The binder covers a surface of the target made up of a helix rich in charged residues, the loop leading into it and neighbouring strands with exposed valines. The target is 8-oxo-dGTP diphosphatase from a Candidatus Bathyarchaeota archaeon, and the binder is a nanobody. All structures and binding effects described here come from computer prediction, not laboratory measurement.

Target sequence: MPSTVPIPMITVAGGIIQKDDKILIAQRHRDDTHGLKWEFPGGTLKPDECGEDGVVREIMEELGIVVDVVCYYGSYTEPPLRILYYLLRYVSGEIRLTEHEQANWITKDELLDYDLLSGDLIIAQNLLSHPKNPLSR

Starting nanobody: QVQLQESGGGLVQAGGSLRLSCAASGNTKGLSVMGWYRQAPGKEREFVAAITTKGITNYADSVKGRFTISRDNAKNTVYLQMNSLKPEDTAVYYCASISKRYWGQGTQVTVSS

Predicted complex (target, then binder):
């Protein structure tokens, strides 16, 4: 029986971070929801925070690095979650893990070797199948 | 809309110090990560330093150990303390949101030898 009260959506922003020919992927902490699965790093947007500002903030807070927003890439919706994905470029810093078990710089071709979250898997498959990938620019 | 206003630039001898300020006004809720960039004549604008509302910082390698970014969240103001200045630090310094949606107009820093 569906509820007569709408379920509020939670908006998350995820970052497809490029450094040279590599993409950053991070493993969730074992105690987190979906622990030990791999993801494009990011987090929940604050109220009234746009996706671009939120993804940059989350990456600096969680990984200690500075990134630039290149563009919006796409989204994945699995209620109550809506995940906005952004193409990002690495600018500065060494990775400092505060929330993740580990993080790896990998080639695009290695993406499907990782046990990705459902939304991130769909995005990874899309990145591999597009003939004009914005990351190559 | 957000307005960013830099101040504190000027002429200083090599080895000296300057403190830049960036005051933010308007709808500042989206300003969780703020930074400083600089542009020397004939060069592209480059990243200098960034800071989150929680005080997490990041510095370009060229300024580590000499520059310190800080912020006062109650005043919506970000600071850049620049010590041990070199002629190579001569540039227009810009305050910006790190997503680059908002930029100040810049303040000139000139370091004489």

Numbering runs sequentially along each chain, without an antibody scheme. Residues belong to the binder unless marked as the target's. Each variant is built on and compared with the baseline, the best design so far.

## Variant 1

In CDR3, Ile98 packs against target Val56 and Val66, and Ser99 hydrogen-bonds to target Asp53. With p.Ile98Val+p.Ser99Tyr, does the binder hold on any differently?

Prediction: Yes, it loses much of its hold. No reliable pose emerges. Tyrosine may be too bulky beside the helix, but this pair alone cannot show which mutation is responsible.

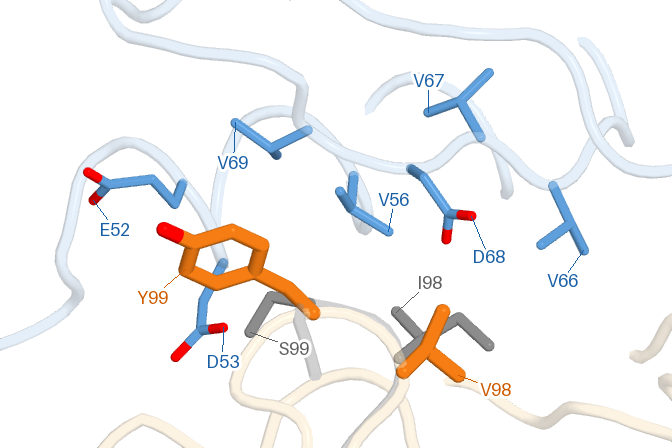
The p.Ile98Val+p.Ser99Tyr site near target Asp53, Val56 and Val66, with old side chains gray, new ones orange and target residues blue. In every panel, a dashed line is a polar contact in that particular model; the discussion ignores those that don't recur across predictions.

## Variant 2

Thr53 in CDR2 only grazes target Lys46. Does p.Thr53Ser enhance binding?

Prediction: No, binding is essentially unaltered. Serine grazes the same lysine, so the missing methyl group probably contributes little. The baseline stays.

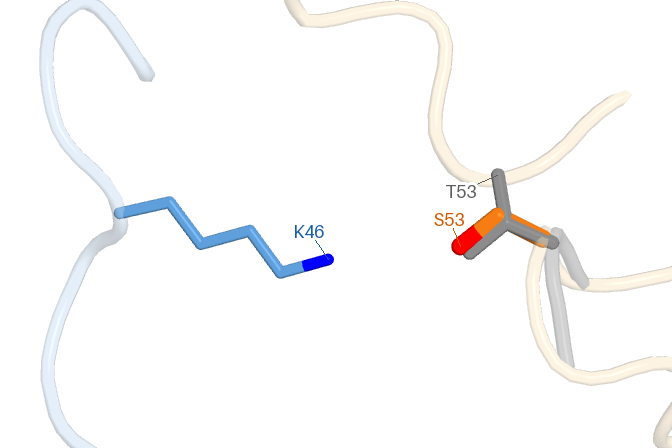
The p.Thr53Ser site with target Lys46.

## Variant 3

Ile98 rests on target Val56 and Val66. Is p.Ile98Val alone a weaker or stronger partner?

Prediction: Stronger, it appears, and it becomes the baseline. Valine keeps only the contact with target Val56. The contacts do not explain the gain, though a smaller hydrophobic group may fit more comfortably. The result also implicates Tyr99 in variant 1.

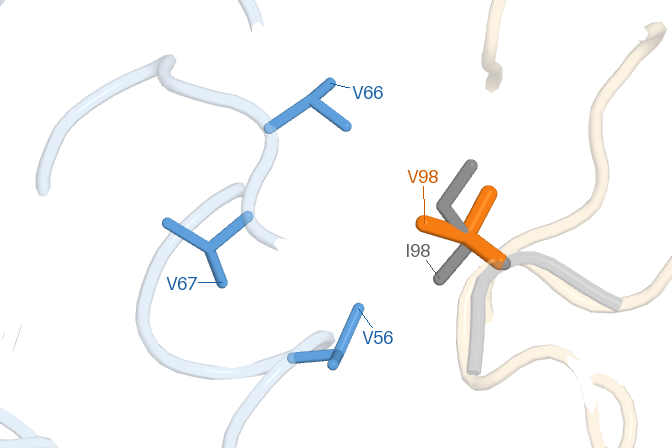
The p.Ile98Val site with target Val56, Val66 and Val67.

## Variant 4

Lys29 in CDR1 now just brushes target Asp48, as Ile51 in CDR2 does target Met60. Asn58, also in CDR2, hydrogen-bonds to target Gly64 and Ser92 and packs on target Val66. Should we worry about p.Lys29Ile+p.Ile51Leu+p.Asn58Gly?

Prediction: Yes, binding worsens sharply. Ile29 has no stable contact, Leu51 still brushes the methionine, and Gly58 loses the hydrogen bonds. That loss is the likeliest cause, although it is not tested separately.

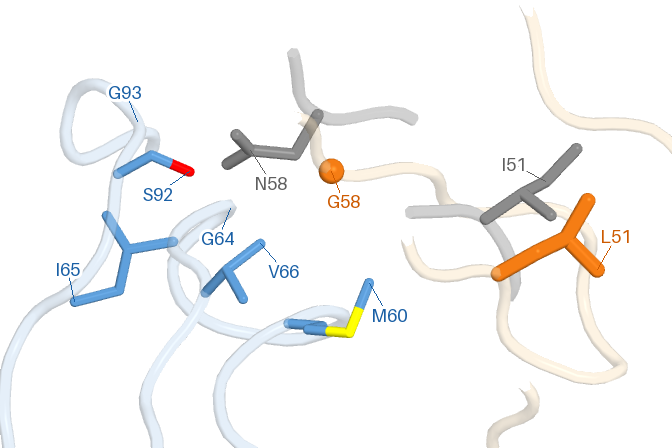
The p.Ile51Leu and p.Asn58Gly sites with target Met60, Gly64, Val66 and Ser92.

## Variant 5

Val33 in CDR1 lies against target Arg57, and Val98 against target Val56. True or false: p.Val33Glu+p.Val98Phe binds about as well as the baseline?

Prediction: False; it binds far worse. The model cannot place the binder with confidence. Burying a charge or accommodating a large ring could each be costly where valines sat.

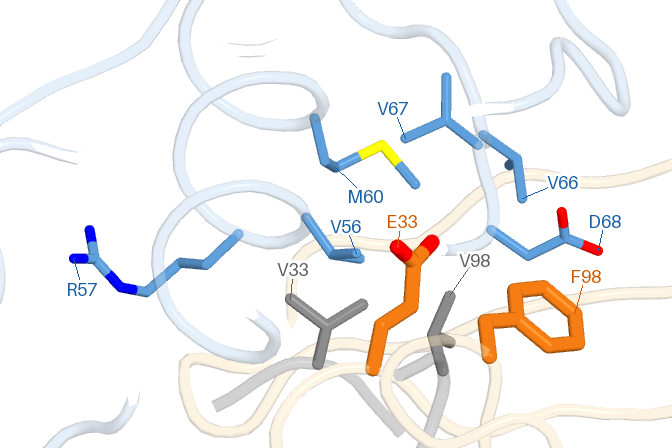
The p.Val33Glu+p.Val98Phe sites with target Val56, Arg57 and Val66.

## Variant 6

Ile56 in CDR2 packs on target Met60 and Glu61. Arg101 in CDR3 touches target Cys50 and forms a salt bridge with target Asp53. How does p.Ile56Asp+p.Arg101Gly compare with the baseline?

Prediction: It binds much more weakly. Asp56 puts a negative charge beside target Glu61, Gly101 makes no lasting contact, and the bridge from Lys100 to target Asp68 disappears. Both mutations plausibly suit this acidic surface poorly.

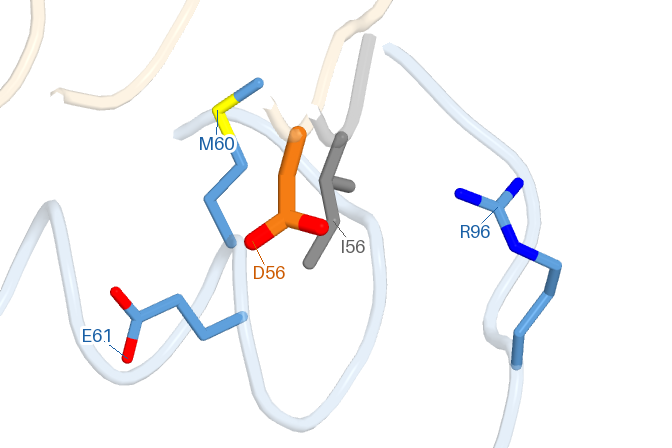
The p.Ile56Asp site with target Met60 and Glu61.

## Variant 7

In CDR2, Ala50 packs on target Met60, and the backbone of Tyr59 hydrogen-bonds to target Ser92. Does p.Ala50Thr+p.Tyr59Met change the binder's hold?

Prediction: Yes, the hold is greatly weakened, and the pose is uncertain. Threonine may crowd the methionine, or losing tyrosine may unsettle the nanobody's own strand.

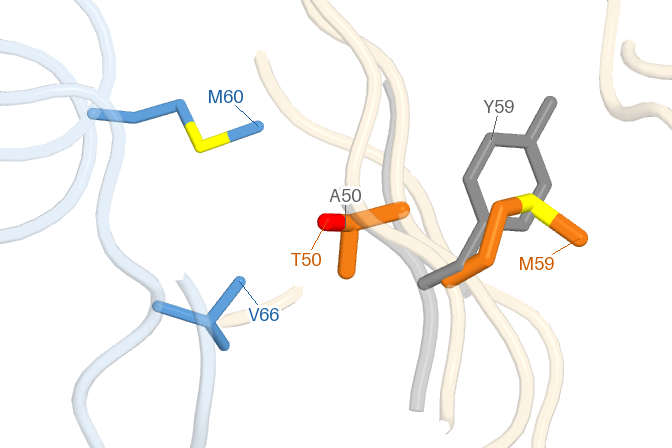
The p.Ala50Thr+p.Tyr59Met sites with target Met60 and Val66.

## Variant 8

Asn58 hydrogen-bonds to target Gly64 and Ser92, while Ser99 sits against target Glu52 and Asp53. Does p.Asn58Tyr+p.Ser99Arg enhance binding?

Prediction: No, it reduces binding severely. No trustworthy pose is found. Arginine would complement the nearby acids, but both replacements are large and may not fit.

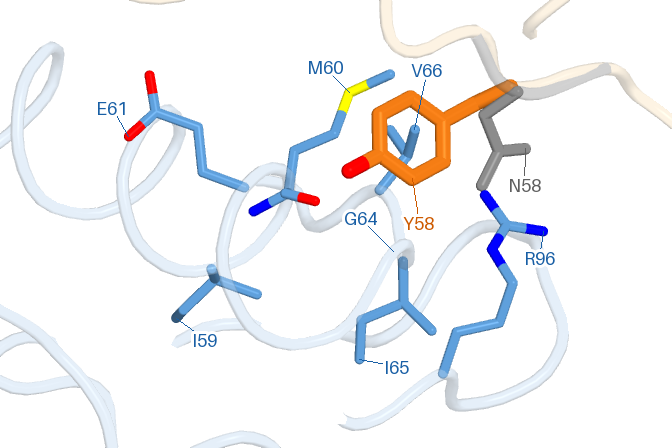
The p.Asn58Tyr site near target Met60, Gly64 and Val66, with the variant laid onto the earlier design's pose.

## Variant 9

Ala50 and Thr52 in CDR2 both rest on target Met60. Is p.Ala50Tyr+p.Thr52Ser a weaker or stronger partner?

Prediction: Far weaker, it appears, with no dependable pose. As in variant 7, position 50 grows, hinting at limited room there, though both variants carry a second mutation.

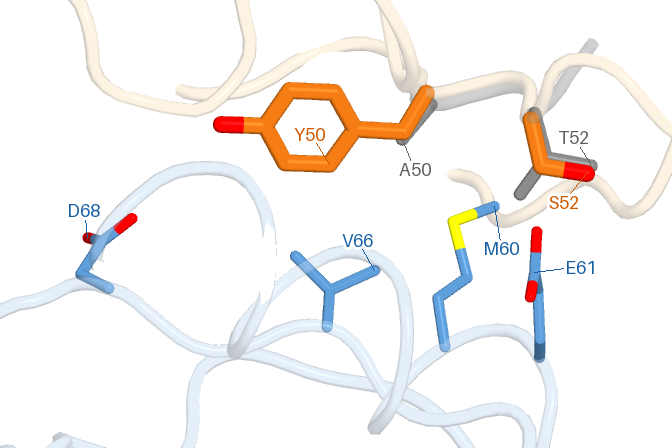
The p.Ala50Tyr+p.Thr52Ser sites with target Met60, Glu61 and Val66.

## Variant 10

Val98 contacts target Val56, Ser99 hydrogen-bonds to target Asp53, and Arg101 pairs with that same aspartate. Might p.Val98Phe+p.Ser99Asn+p.Arg101Met wreck binding?

Prediction: Yes, binding drops steeply. Phe98 packs on target Val66 instead, Asn99 touches target Glu52 and Asp53 without the hydrogen bond, and Met101 finds no steady partner. Extra bulk and lost charge may both contribute.

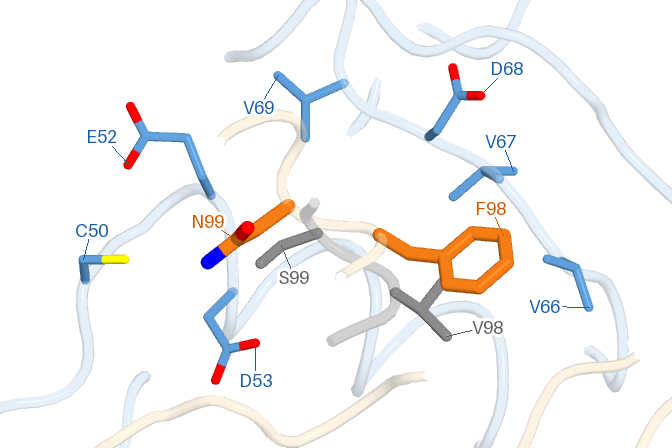
The p.Val98Phe and p.Ser99Asn sites with target Glu52, Asp53 and Val66.

## Variant 11

Ser32 in CDR1 packs against target Arg57. True or false: p.Ser32Asp and the baseline bind about equally?

Prediction: True. Aspartate keeps that packing and adds a salt bridge to target Lys46, while Ser99 loses contact with target Glu52. An exposed bridge may barely repay the cost of displacing water. The mutation is not adopted here.

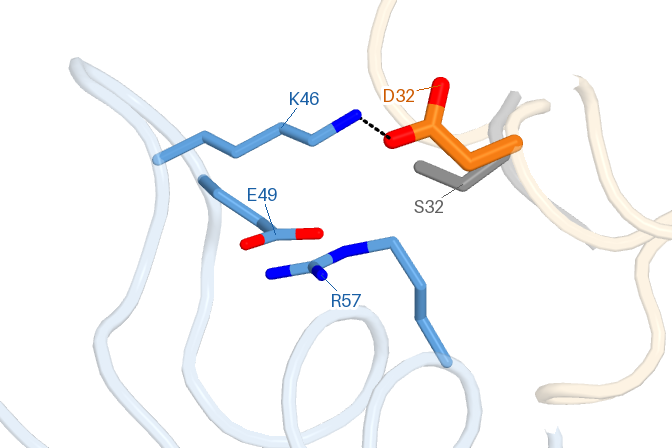
The p.Ser32Asp site with target Lys46, Glu49 and Arg57.

## Variant 12

Ser99 packs on target Glu52 and Asp53, hydrogen-bonding to the latter. How does p.Ser99Gln compare with the baseline?

Prediction: It binds far more weakly. Glutamine only skims those residues and target Val56, and Arg101 loses contact with target Cys50. Together with the tyrosine, arginine and asparagine variants, this suggests position 99 has little room.

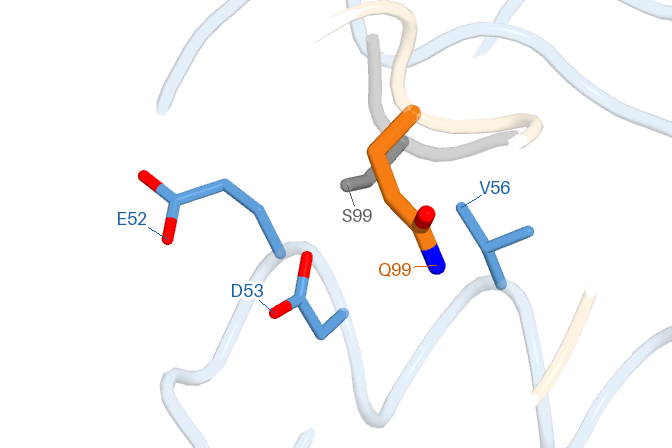
The p.Ser99Gln site with target Glu52, Asp53 and Val56.

## Variant 13

Thr52 lies on target Met60, and Val98 on target Val56. If we swap in p.Thr52Phe+p.Val98Tyr, does the hold change?

Prediction: Yes, it becomes much weaker, and no convincing pose remains. Either ring could obstruct close packing. Every aromatic residue tried at 98 fares badly, though always alongside other mutations.

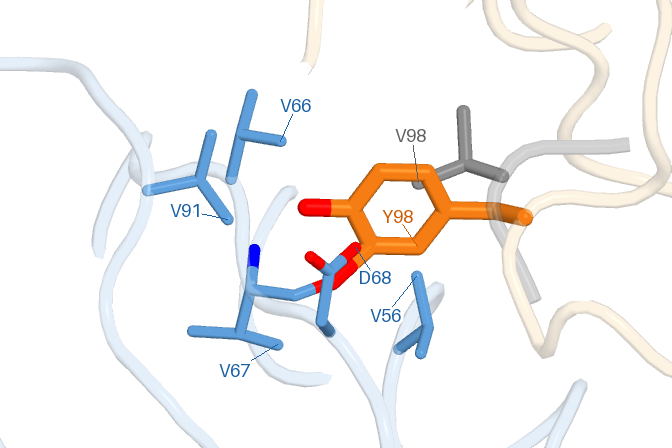
The p.Val98Tyr site with target Val56, Val66 and Asp68.

## Variant 14

Arg101 touches target Cys50 and pairs with target Asp53. Does p.Arg101Gly alone enhance binding?

Prediction: No, it reduces binding greatly. Glycine keeps neither contact, and CDR2 loses some contacts too. The positive charge probably matters, consistent with variants 6 and 10, although glycine may also loosen the loop.

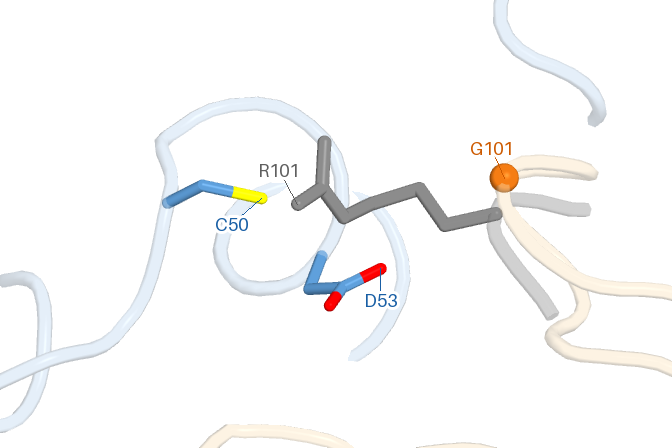
The p.Arg101Gly site with target Cys50 and Asp53.

## Variant 15

Lys29 grazes target Asp48, and Ser32 lies against target Arg57. Is p.Lys29Ser+p.Ser32Asp a weaker or stronger partner?

Prediction: Stronger, it appears, and both mutations enter the baseline. Ser29 has no steady contact. Asp32 bridges to target Lys46 and Arg57 despite approaching target Glu49, and Lys54 in CDR2 regains the starting design's bridge to target Glu61. Since p.Ser32Asp alone is neutral, the gain seems to need Ser29, perhaps through a change in loop position.

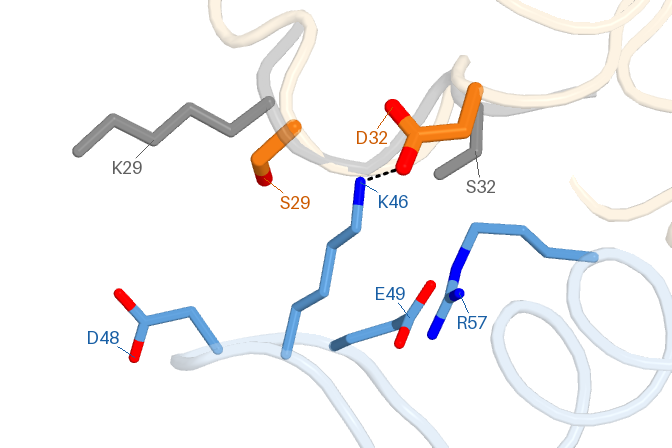
The p.Lys29Ser+p.Ser32Asp sites with target Lys46, Asp48, Glu49 and Arg57.

## Variant 16

Leu31 in CDR1 has no stable target contact, Ser99 hydrogen-bonds to target Asp53, and Lys100 pairs with target Asp68. Should we worry about p.Leu31Ile+p.Ser99Gly+p.Lys100Arg?

Prediction: No, binding improves, and all three are carried forward. Ile31 and Gly99 touch the target only lightly. Arg100 packs on target Cys50 and engages target Asp53 through a salt bridge and a backbone hydrogen bond, while Arg101 switches to target Asp68. Asp32 loses its bridge to target Arg57. Glycine may let CDR3 rearrange, but no single mutation can be credited.

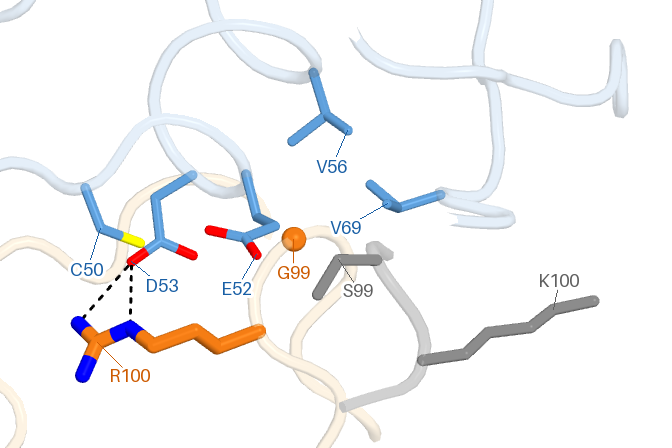
The p.Ser99Gly and p.Lys100Arg sites with target Cys50, Glu52 and Asp53, with the old binder laid onto the new pose.

## Variant 17

Ser29 now brushes target Asp48, Asn58 hydrogen-bonds to target Gly64 and Ser92, and Tyr59 grazes that serine. True or false: p.Ser29Thr+p.Asn58Tyr+p.Tyr59Ser binds about as well as the baseline?

Prediction: False; it binds far worse, without a reliable pose. Losing Asn58 is a plausible cause, shared with variants 4 and 8, but is never isolated.

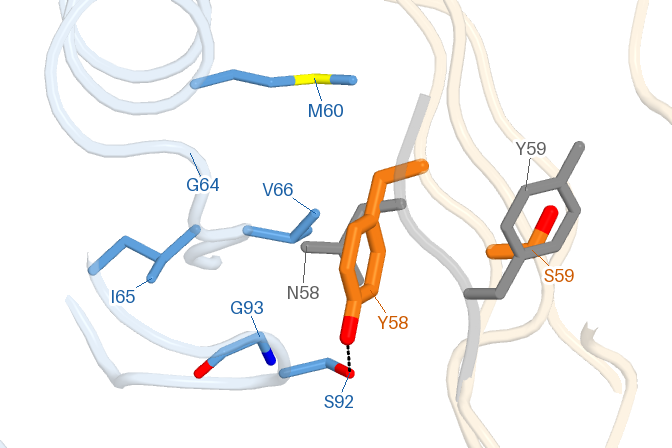
The p.Asn58Tyr and p.Tyr59Ser sites with target Gly64, Val66 and Ser92.

## The resulting design

The best design is variant 16, which carries p.Lys29Ser+p.Leu31Ile+p.Ser32Asp+p.Ile98Val+p.Ser99Gly+p.Lys100Arg. It is predicted to bind far better than the starting nanobody, with a confidently modelled interface.

Final sequence: QVQLQESGGGLVQAGGSLRLSCAASGNTSGIDVMGWYRQAPGKEREFVAAITTKGITNYADSVKGRFTISRDNAKNTVYLQMNSLKPEDTAVYYCASVGRRYWGQGTQVTVSS

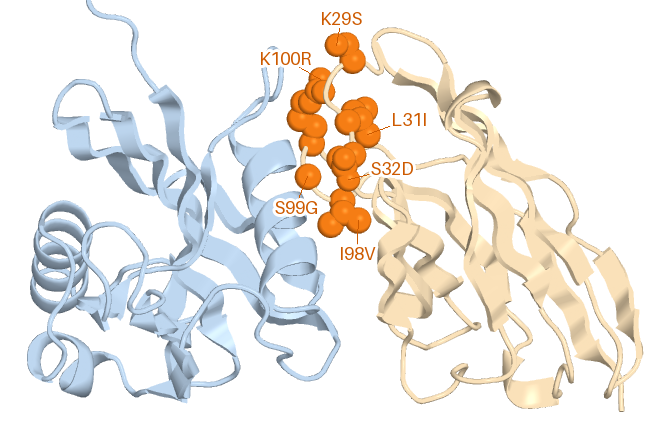
The whole final complex, with the target pale blue, the binder pale orange and side chains that differ from the start as orange spheres.

## What does this target want from a binder?

The predictions favor compact side chains over the target's hydrophobic patch of Val56, Met60 and Val66. Val33, Ala50, Thr52 and Val98 cover it, with valine preferred to isoleucine at 98. Framework Phe47 extends the packing to target Val91, and Asn58 supplies hydrogen bonds to target Gly64 and Ser92.

Around that patch, they favor complementary charges: Arg100 for target Asp53, Arg101 for target Asp68, and Lys54 for target Glu61, on which Ile56 also packs. Framework Tyr37 adds a hydrogen bond to target Asp68. Asp32 pairs with target Lys46, though its predicted benefit appears only alongside Ser29.

Position 99 is best kept to serine or glycine. The clearest things to avoid are enlarging it and stripping away Arg101. On evidence from combined mutations only, the predictions also disfavor rings at 52 or 98, larger residues at 50, acids at 33 or 56, and replacing Asn58.